The target is a Roadblock/LAMTOR2 domain-containing protein from a Thorarchaeota archaeon.

Target sequence: MEEERMTYKLAELESILRDLTQKCDLESSAIVTTRGQMVCSSLSLSTTEKAISAMAASIQSIGVRVGKELGAGMPEVIIIDGAEKTVILTGFGSMILIGTAPVNSGIALIKFELVRAVERIKKVLNE

Starting minibinder sequence: SKELVERLISILRDVDEYPEELLINYIAALGAIKRYLESEGPDDEGFKEIYRYLEENESDDDEIRLRALEVLRKFLEQQ

Predicted complex (target, then binder):
Amino acid sequence: MEEERMTYKLAELESILRDLTQKCDLESSAIVTTRGQMVCSSLSLSTTEKAISAMAASIQSIGVRVGKELGAGMPEVIIIDGAEKTVILTGFGSMILIGTAPVNSGIALIKFELVRAVERIKKVLNE
Amino acid sequence: SKELVERLISILRDVDEYPEELLINYIAALGAIKRYLESEGPDDEGFKEIYRYLEENESDDDEIRLRALEVLRKFLEQQ
Repeated sequence: MEEERMTYKLAELESILRDLTQKCDLESSAIVTTRGQMVCSSLSLSTTEKAISAMAASIQSIGVRVGKELGAGMPEVIIIDGAEKTVILTGFGSMILIGTAPVNSGIALIKFELVRAVERIKKVLNE
Repeated sequence: SKELVERLISILRDVDEYPEELLINYIAALGAIKRYLESEGPDDEGFKEIYRYLEENESDDDEIRLRALEVLRKFLEQQ
């Protein structure tokens, strides 16, 4: 009897974020809904990082519109290449996976591991 | 916090016929309650009861949701 199925799913999502954070040497990562609500995070987020997680839905929505208007298609990832940190996010279904990394992090590796993490997240949610 | 409760109510009411959104909303609510219990301490019996209701897989999802919404609305009435 699967009496704690939703608790199991939350724990698996948290584990996926921890693995992603470790593989990519991220400072933080989180799963957010397209309505900007946090589902879970791999580490304690600062107040600023929690606010950006809540804004991820707007960033993703605007990115989709820009991609359509400029003929780029659906965004695979959106990257904020900042002077102090890199912010990377990817939307899938009704969710957004977001991470922060130090400057000069390997963007290609992070993109690859984000795709793998999304596949793992989809499997958890379809069980 | 009143704002947390309103967010939890919004998550739980946005259950619809699309199964992915139903599951995501329940998982997000569990996450929000877990984060609240971690910040306010383990003694918050009202939110522990909501967490238990949301974990319960043996009852109708609508019944679990209604039980959780009832507890949250009573919490707001106390504020």

All structures and binding outcomes here were predicted by computer, and none was measured.

## Round 1: Y18H

Under Y18H, predicted affinity for the target fell sharply. Binder Tyr18 sat in a loop without lasting target contacts, yet the histidine variant could not be placed on the target with confidence. The contacts did not explain the loss.

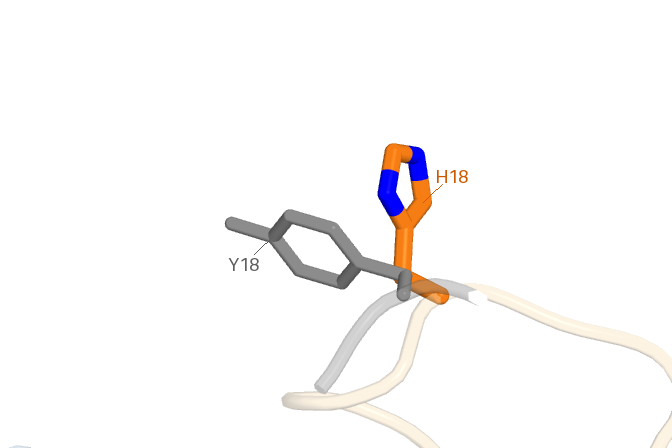
Y18H, with the old side chain gray and the new one orange; target residues, blue in close-ups, are too distant to appear here. In every panel, a dashed line is a polar contact in that particular model; the text counts only contacts that most of the models share.

## Round 2: K34Y

The K34Y variant showed a large loss of predicted affinity. Lys34, on binder helix 2, had formed a salt bridge with target Glu14. Tyrosine is bulkier and lacks the positive charge, which may be why no reliable complex emerged.

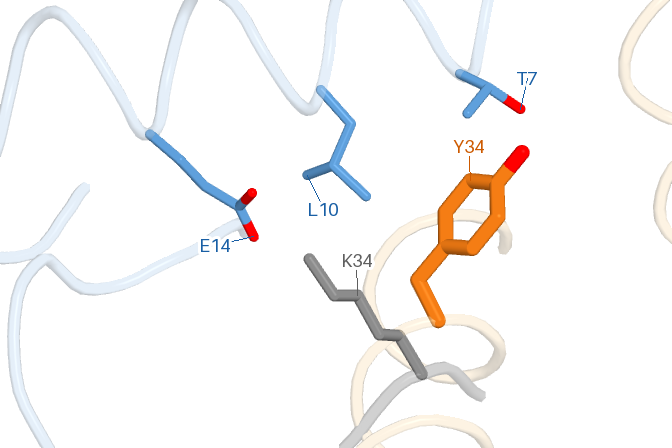
K34Y laid onto the earlier pose, with target Thr7, Leu10 and Glu14.

## Round 3: E49K

Predicted engagement of the target by the E49K variant waned greatly, and its placement became uncertain. The mutation reversed a charge on binder helix 3, but binder Glu49 had no consistent target partner, so no lost contact accounted for the result.

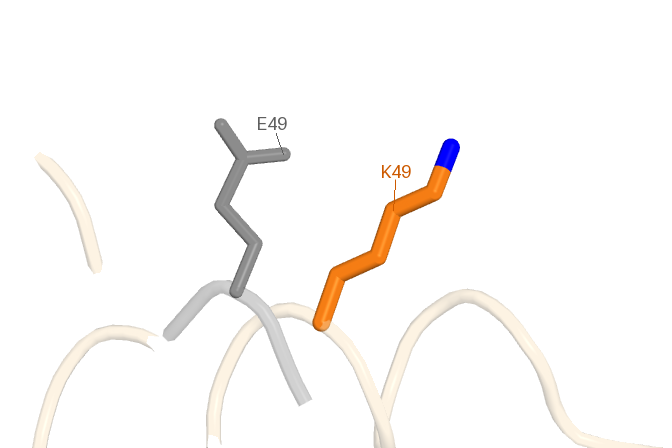
E49K, with no target residue near enough to draw.

## Round 4: R7N+E21D

Under R7N+E21D, predicted affinity went up, making this the running best. Position 7, on binder helix 1, only grazed the target before and after. In a binder loop, Glu21 had brushed target Ser94, whereas the shorter Asp21 hydrogen-bonded to it.

The binder also shifted: its Ser10 and Asp14 gained hydrogen bonds to target Gln37, its Val71 met target Glu3, and its Glu55 stopped packing against target Thr7. The new hydrogen bonds plausibly helped, but neither mutation was tested alone.

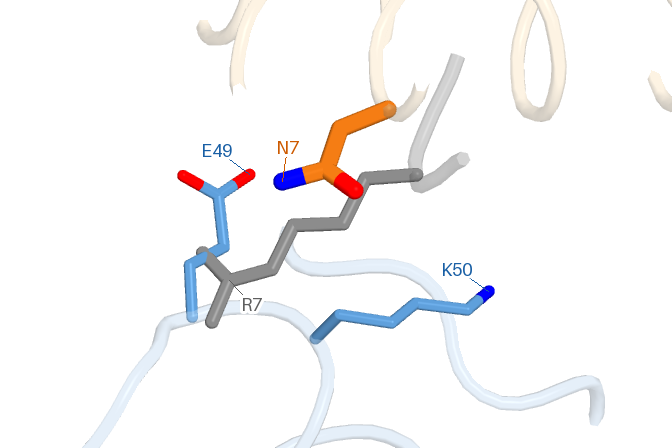
R7N, with the old binder laid onto the new pose beside target Glu49 and Lys50.

## Round 5: N7R+Y18I

The N7R+Y18I variant suffered a large loss of predicted affinity and had no dependable binding mode. Binder Asn7 had only skimmed the target, but binder Tyr18 by now lay against target Arg35 and hydrogen-bonded to it. An isoleucine side chain cannot make that bond, so Y18I was the likelier cause, though N7R may have contributed.

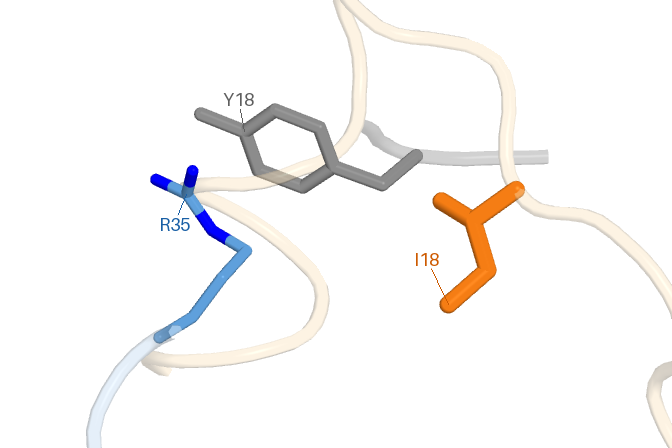
Y18I laid onto the earlier pose, with target Arg35.

## Round 6: I27V+L30Y

Modelled engagement by the I27V+L30Y variant weakened. On binder helix 2, Ile27 had contacted target Lys9 and Leu10, while the smaller valine kept only Leu10. Binder Leu30 had rested on target Met6, and tyrosine added Thr7 and Leu10. Among other changes, binder Asp14 lost its hydrogen bond to target Gln37. The wider contact at position 30 apparently did not offset the losses, but the two mutations could not be judged separately.

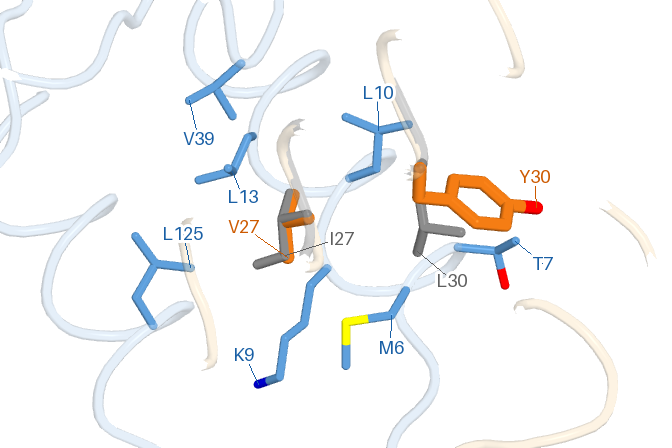
I27V+L30Y, with nearby target residues including Met6, Thr7, Lys9 and Leu10.

## Round 7: L30F

Under L30F, predicted affinity held about steady, and the running best kept leucine. Binder Phe30 preserved the contact with target Met6 and also reached Glu3. The site seemed to have room for a larger hydrophobic group without rewarding it.

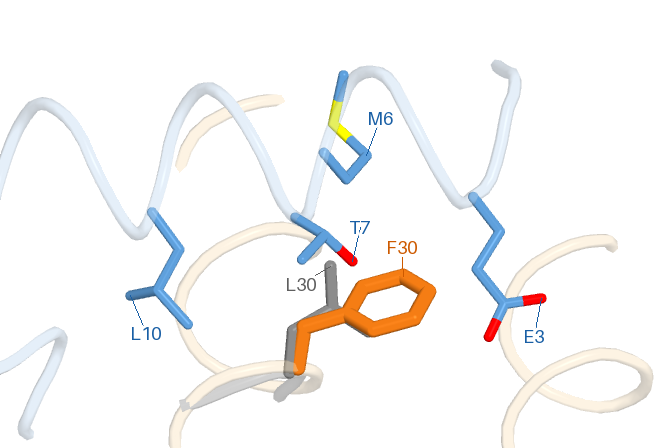
L30F, with target Glu3, Met6, Thr7 and Leu10.

## Round 8: D21R

The D21R variant brought a steep loss of predicted affinity, with no trustworthy placement on the target. Binder Asp21 had hydrogen-bonded to target Ser94. A long, positive arginine probably could not reproduce the geometry of that short acceptor.

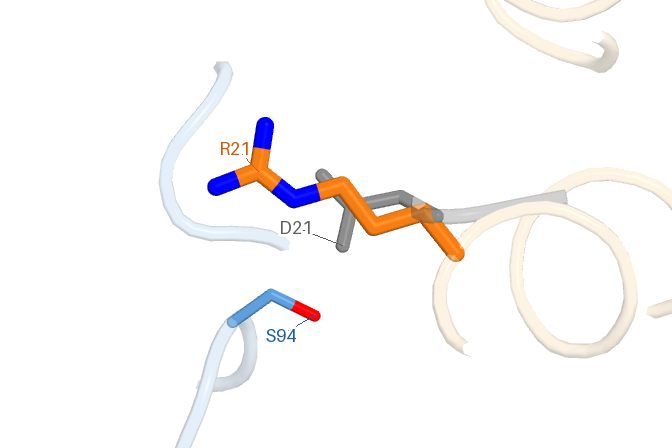
D21R, with target Ser94.

## Round 9: L30V

Predicted engagement by the L30V variant persisted essentially unchanged, and leucine again stayed. Where binder Leu30 had packed against target Met6, valine only brushed Met6, Thr7 and Leu10. Close packing at this position therefore appeared dispensable.

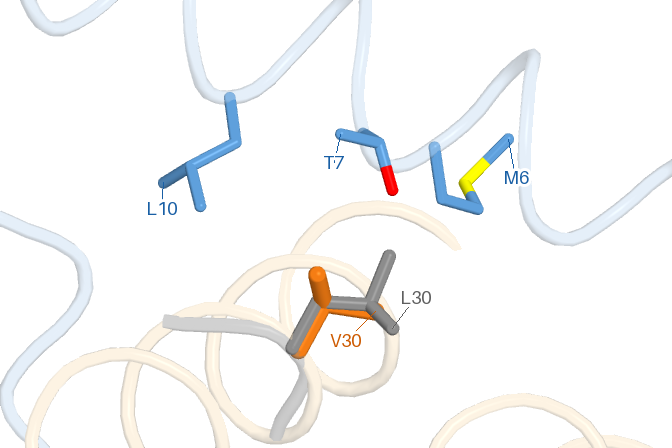
L30V, with target Met6, Thr7 and Leu10.

## Round 10: R13D

Under R13D, computed affinity stayed about level, and the mutation was not kept. Neither side chain at this site on binder helix 1 held a target contact, which may explain why charge reversal was tolerated. Changes elsewhere, including a lost hydrogen bond between binder Ser10 and target Gln37, had little net effect.

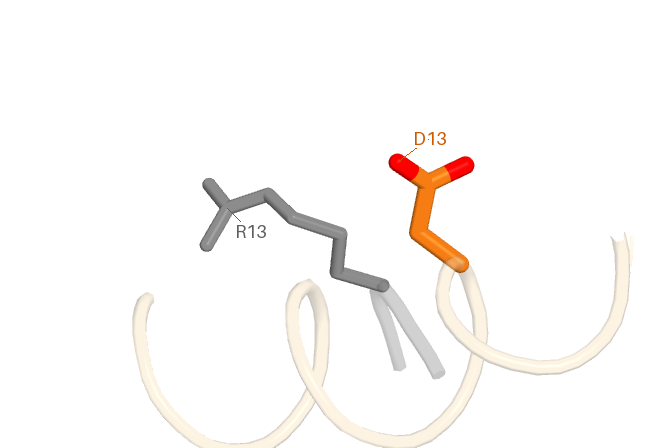
R13D, with no target residue close enough to show.

## Round 11: I64V

The I64V variant gained predicted affinity and became the running best. Neither isoleucine nor valine at this site on binder helix 4 contacted the target consistently. Elsewhere, binder Asp14 came to rest against target Arg35, and binder Val71 left target Glu3. A small adjustment within the binder may have been responsible, but the contacts did not establish a cause.

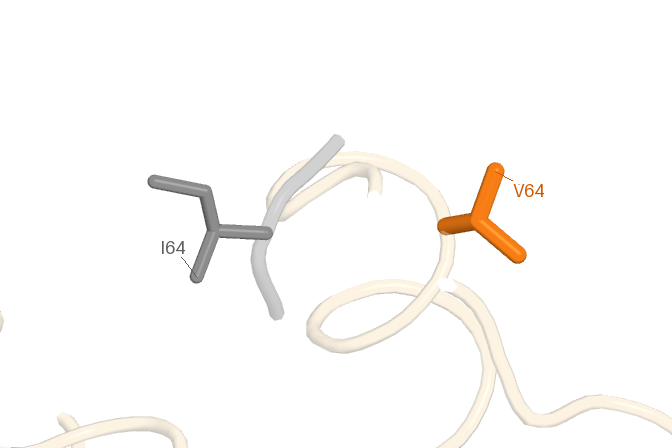
I64V, with the old binder laid onto the new pose and no target residue in range.

## Round 12: R35W

Predicted engagement by the R35W variant dropped sharply. Arg35, on binder helix 2, had packed against target Met38 and Glu49, hydrogen-bonded to the backbone of target Val39, and formed a salt bridge with that same Glu49. Tryptophan lay against target Met38 and Leu45 in a shifted pose but made neither polar interaction. Hydrophobic bulk seemed a poor substitute for them.

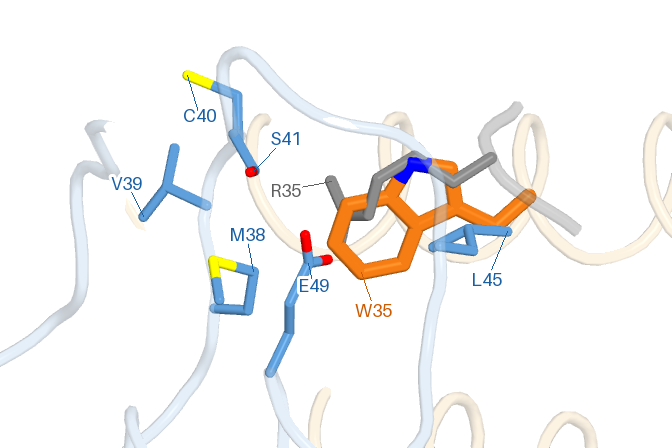
R35W, with target residues including Met38, Val39, Leu45 and Glu49.

## Round 13: E58G

Under E58G, predicted affinity went down. Glu58, in a binder loop, had lain along target Arg5, Met6 and Thr7, hydrogen-bonding to the backbone of the latter two and to the Thr7 side chain. Glycine retained none of this and may also have loosened the loop.

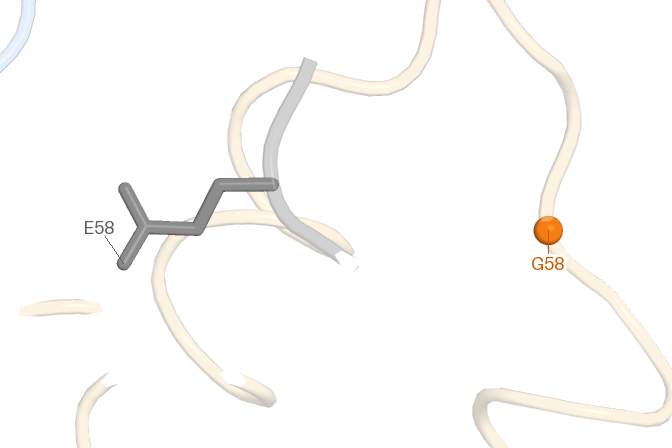
E58G, with the old binder laid onto the new pose and no target residue near enough to draw.

## Round 14: Y51I

The Y51I variant lost predicted affinity. Tyr51, on binder helix 3, had lightly touched target Thr7 and Leu10, while isoleucine made no lasting contact. Binder Asp14 also stopped packing against target Arg35. The ring may have supported the interface from its edge, though such faint contacts explained little.

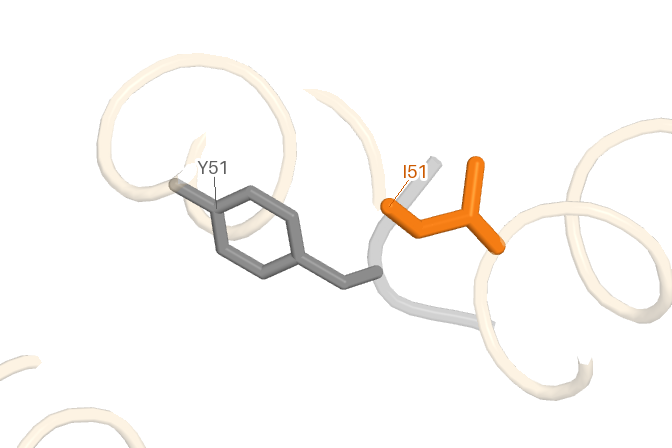
Y51I, with the old binder laid onto the new pose and no target residue close enough to appear.

## Round 15: L30N

Modelled engagement by the L30N variant waned severely, leaving no credible complex. Binder Leu30 had been resting against target Met6 and Thr7. Since both phenylalanine and valine had been tolerated, asparagine's polarity was a likelier problem than its size.

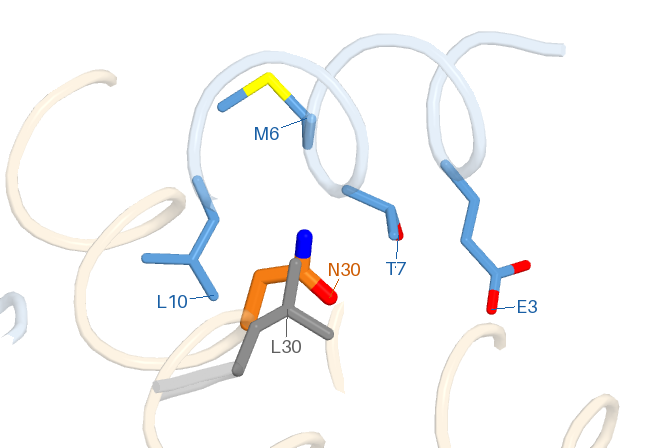
L30N, with target Glu3, Met6, Thr7 and Leu10.

## Round 16: K34E

Under K34E, predicted affinity plunged, and the binder could not be placed reliably. Glutamate would put a negative charge opposite target Glu14, the salt-bridge partner of binder Lys34. Together with K34Y, this suggested that the positive charge mattered.

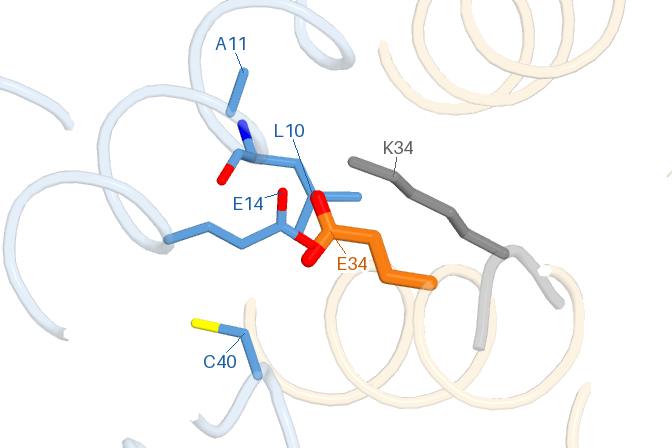
K34E laid onto the earlier pose, with target Leu10, Ala11, Glu14 and Cys40.

## Round 17: Y18H

The Y18H variant gained predicted affinity and became the running best. Like the tyrosine it replaced, binder His18 offered a flat, polar ring that packed against and hydrogen-bonded to target Arg35. Binder Ile27 also gained contacts with target Leu13 and Val39, so the smaller ring may have let helix 2 settle more closely.

The same mutation had fared very badly in round 1, when position 18 had no stable partner. Its effect depended on the background, which now included R7N+E21D and I64V.

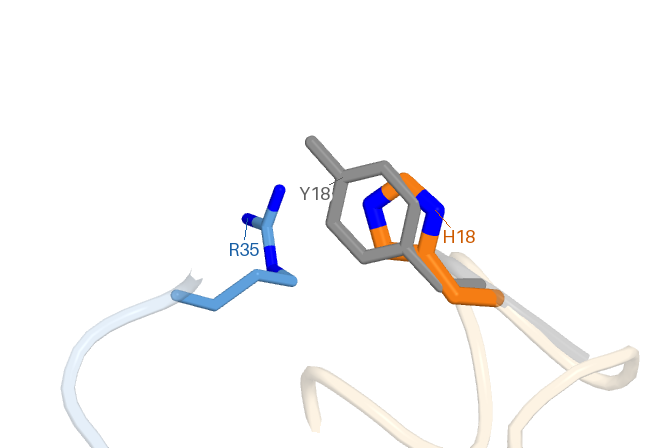
Y18H, with target Arg35.

## The final design and the target's preferences

The best design overall carried R7N+Y18H+E21D+I64V. Its predicted binding was far better than that of the start, and its interface was modelled with confidence.

Final sequence: SKELVENLISILRDVDEHPEDLLINYIAALGAIKRYLESEGPDDEGFKEIYRYLEENESDDDEVRLRALEVLRKFLEQQ

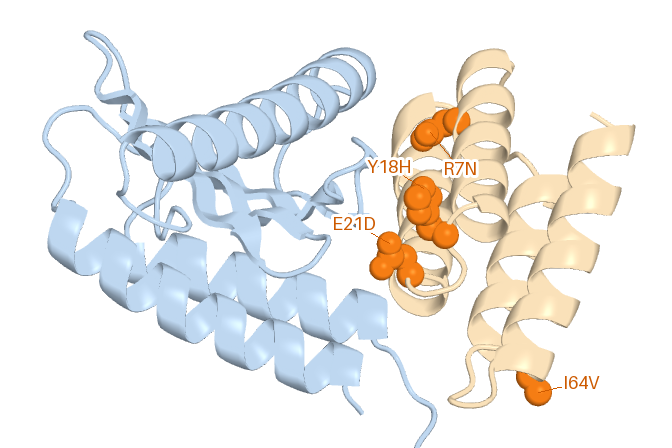
The whole final complex, with the target pale blue, the binder pale orange and the side chains that differ from the start as orange spheres.

The predictions favor a hydrophobic face on binder helix 2. In the final model, its Leu23, Ile24, Ile27 and Ala28 covered a target patch that included Leu10, Leu13, Val39, Met95 and Leu125. Their role is inferred mostly from contacts, since only Ile27 was mutated, and never alone. Beside that face, the predictions favor two positive side chains: binder Lys34 for target Glu14, and binder Arg35 for target Glu49 and the Val39 backbone. Binder position 30 appears to need a nonpolar residue, with latitude in size.

Around this core, the favored partners are polar: a short acceptor at binder position 21 for target Ser94, binder Ser10 and Asp14 for target Gln37, and a hydrogen-bonding ring at binder position 18 for target Arg35, with histidine preferred only in the later background. Binder Tyr51 and Glu58 also outperformed their replacements, although Glu58 changed partners and ended against target Lys9.

The predictions argue against removing the positive charge at binder position 34 or 35, placing arginine at 21 or asparagine at 30, and trading polar interactions for bulk. They also caution against assuming that positions without target contacts are neutral: on the binder, R13D changed little, but E49K greatly reduced predicted affinity and I64V raised it.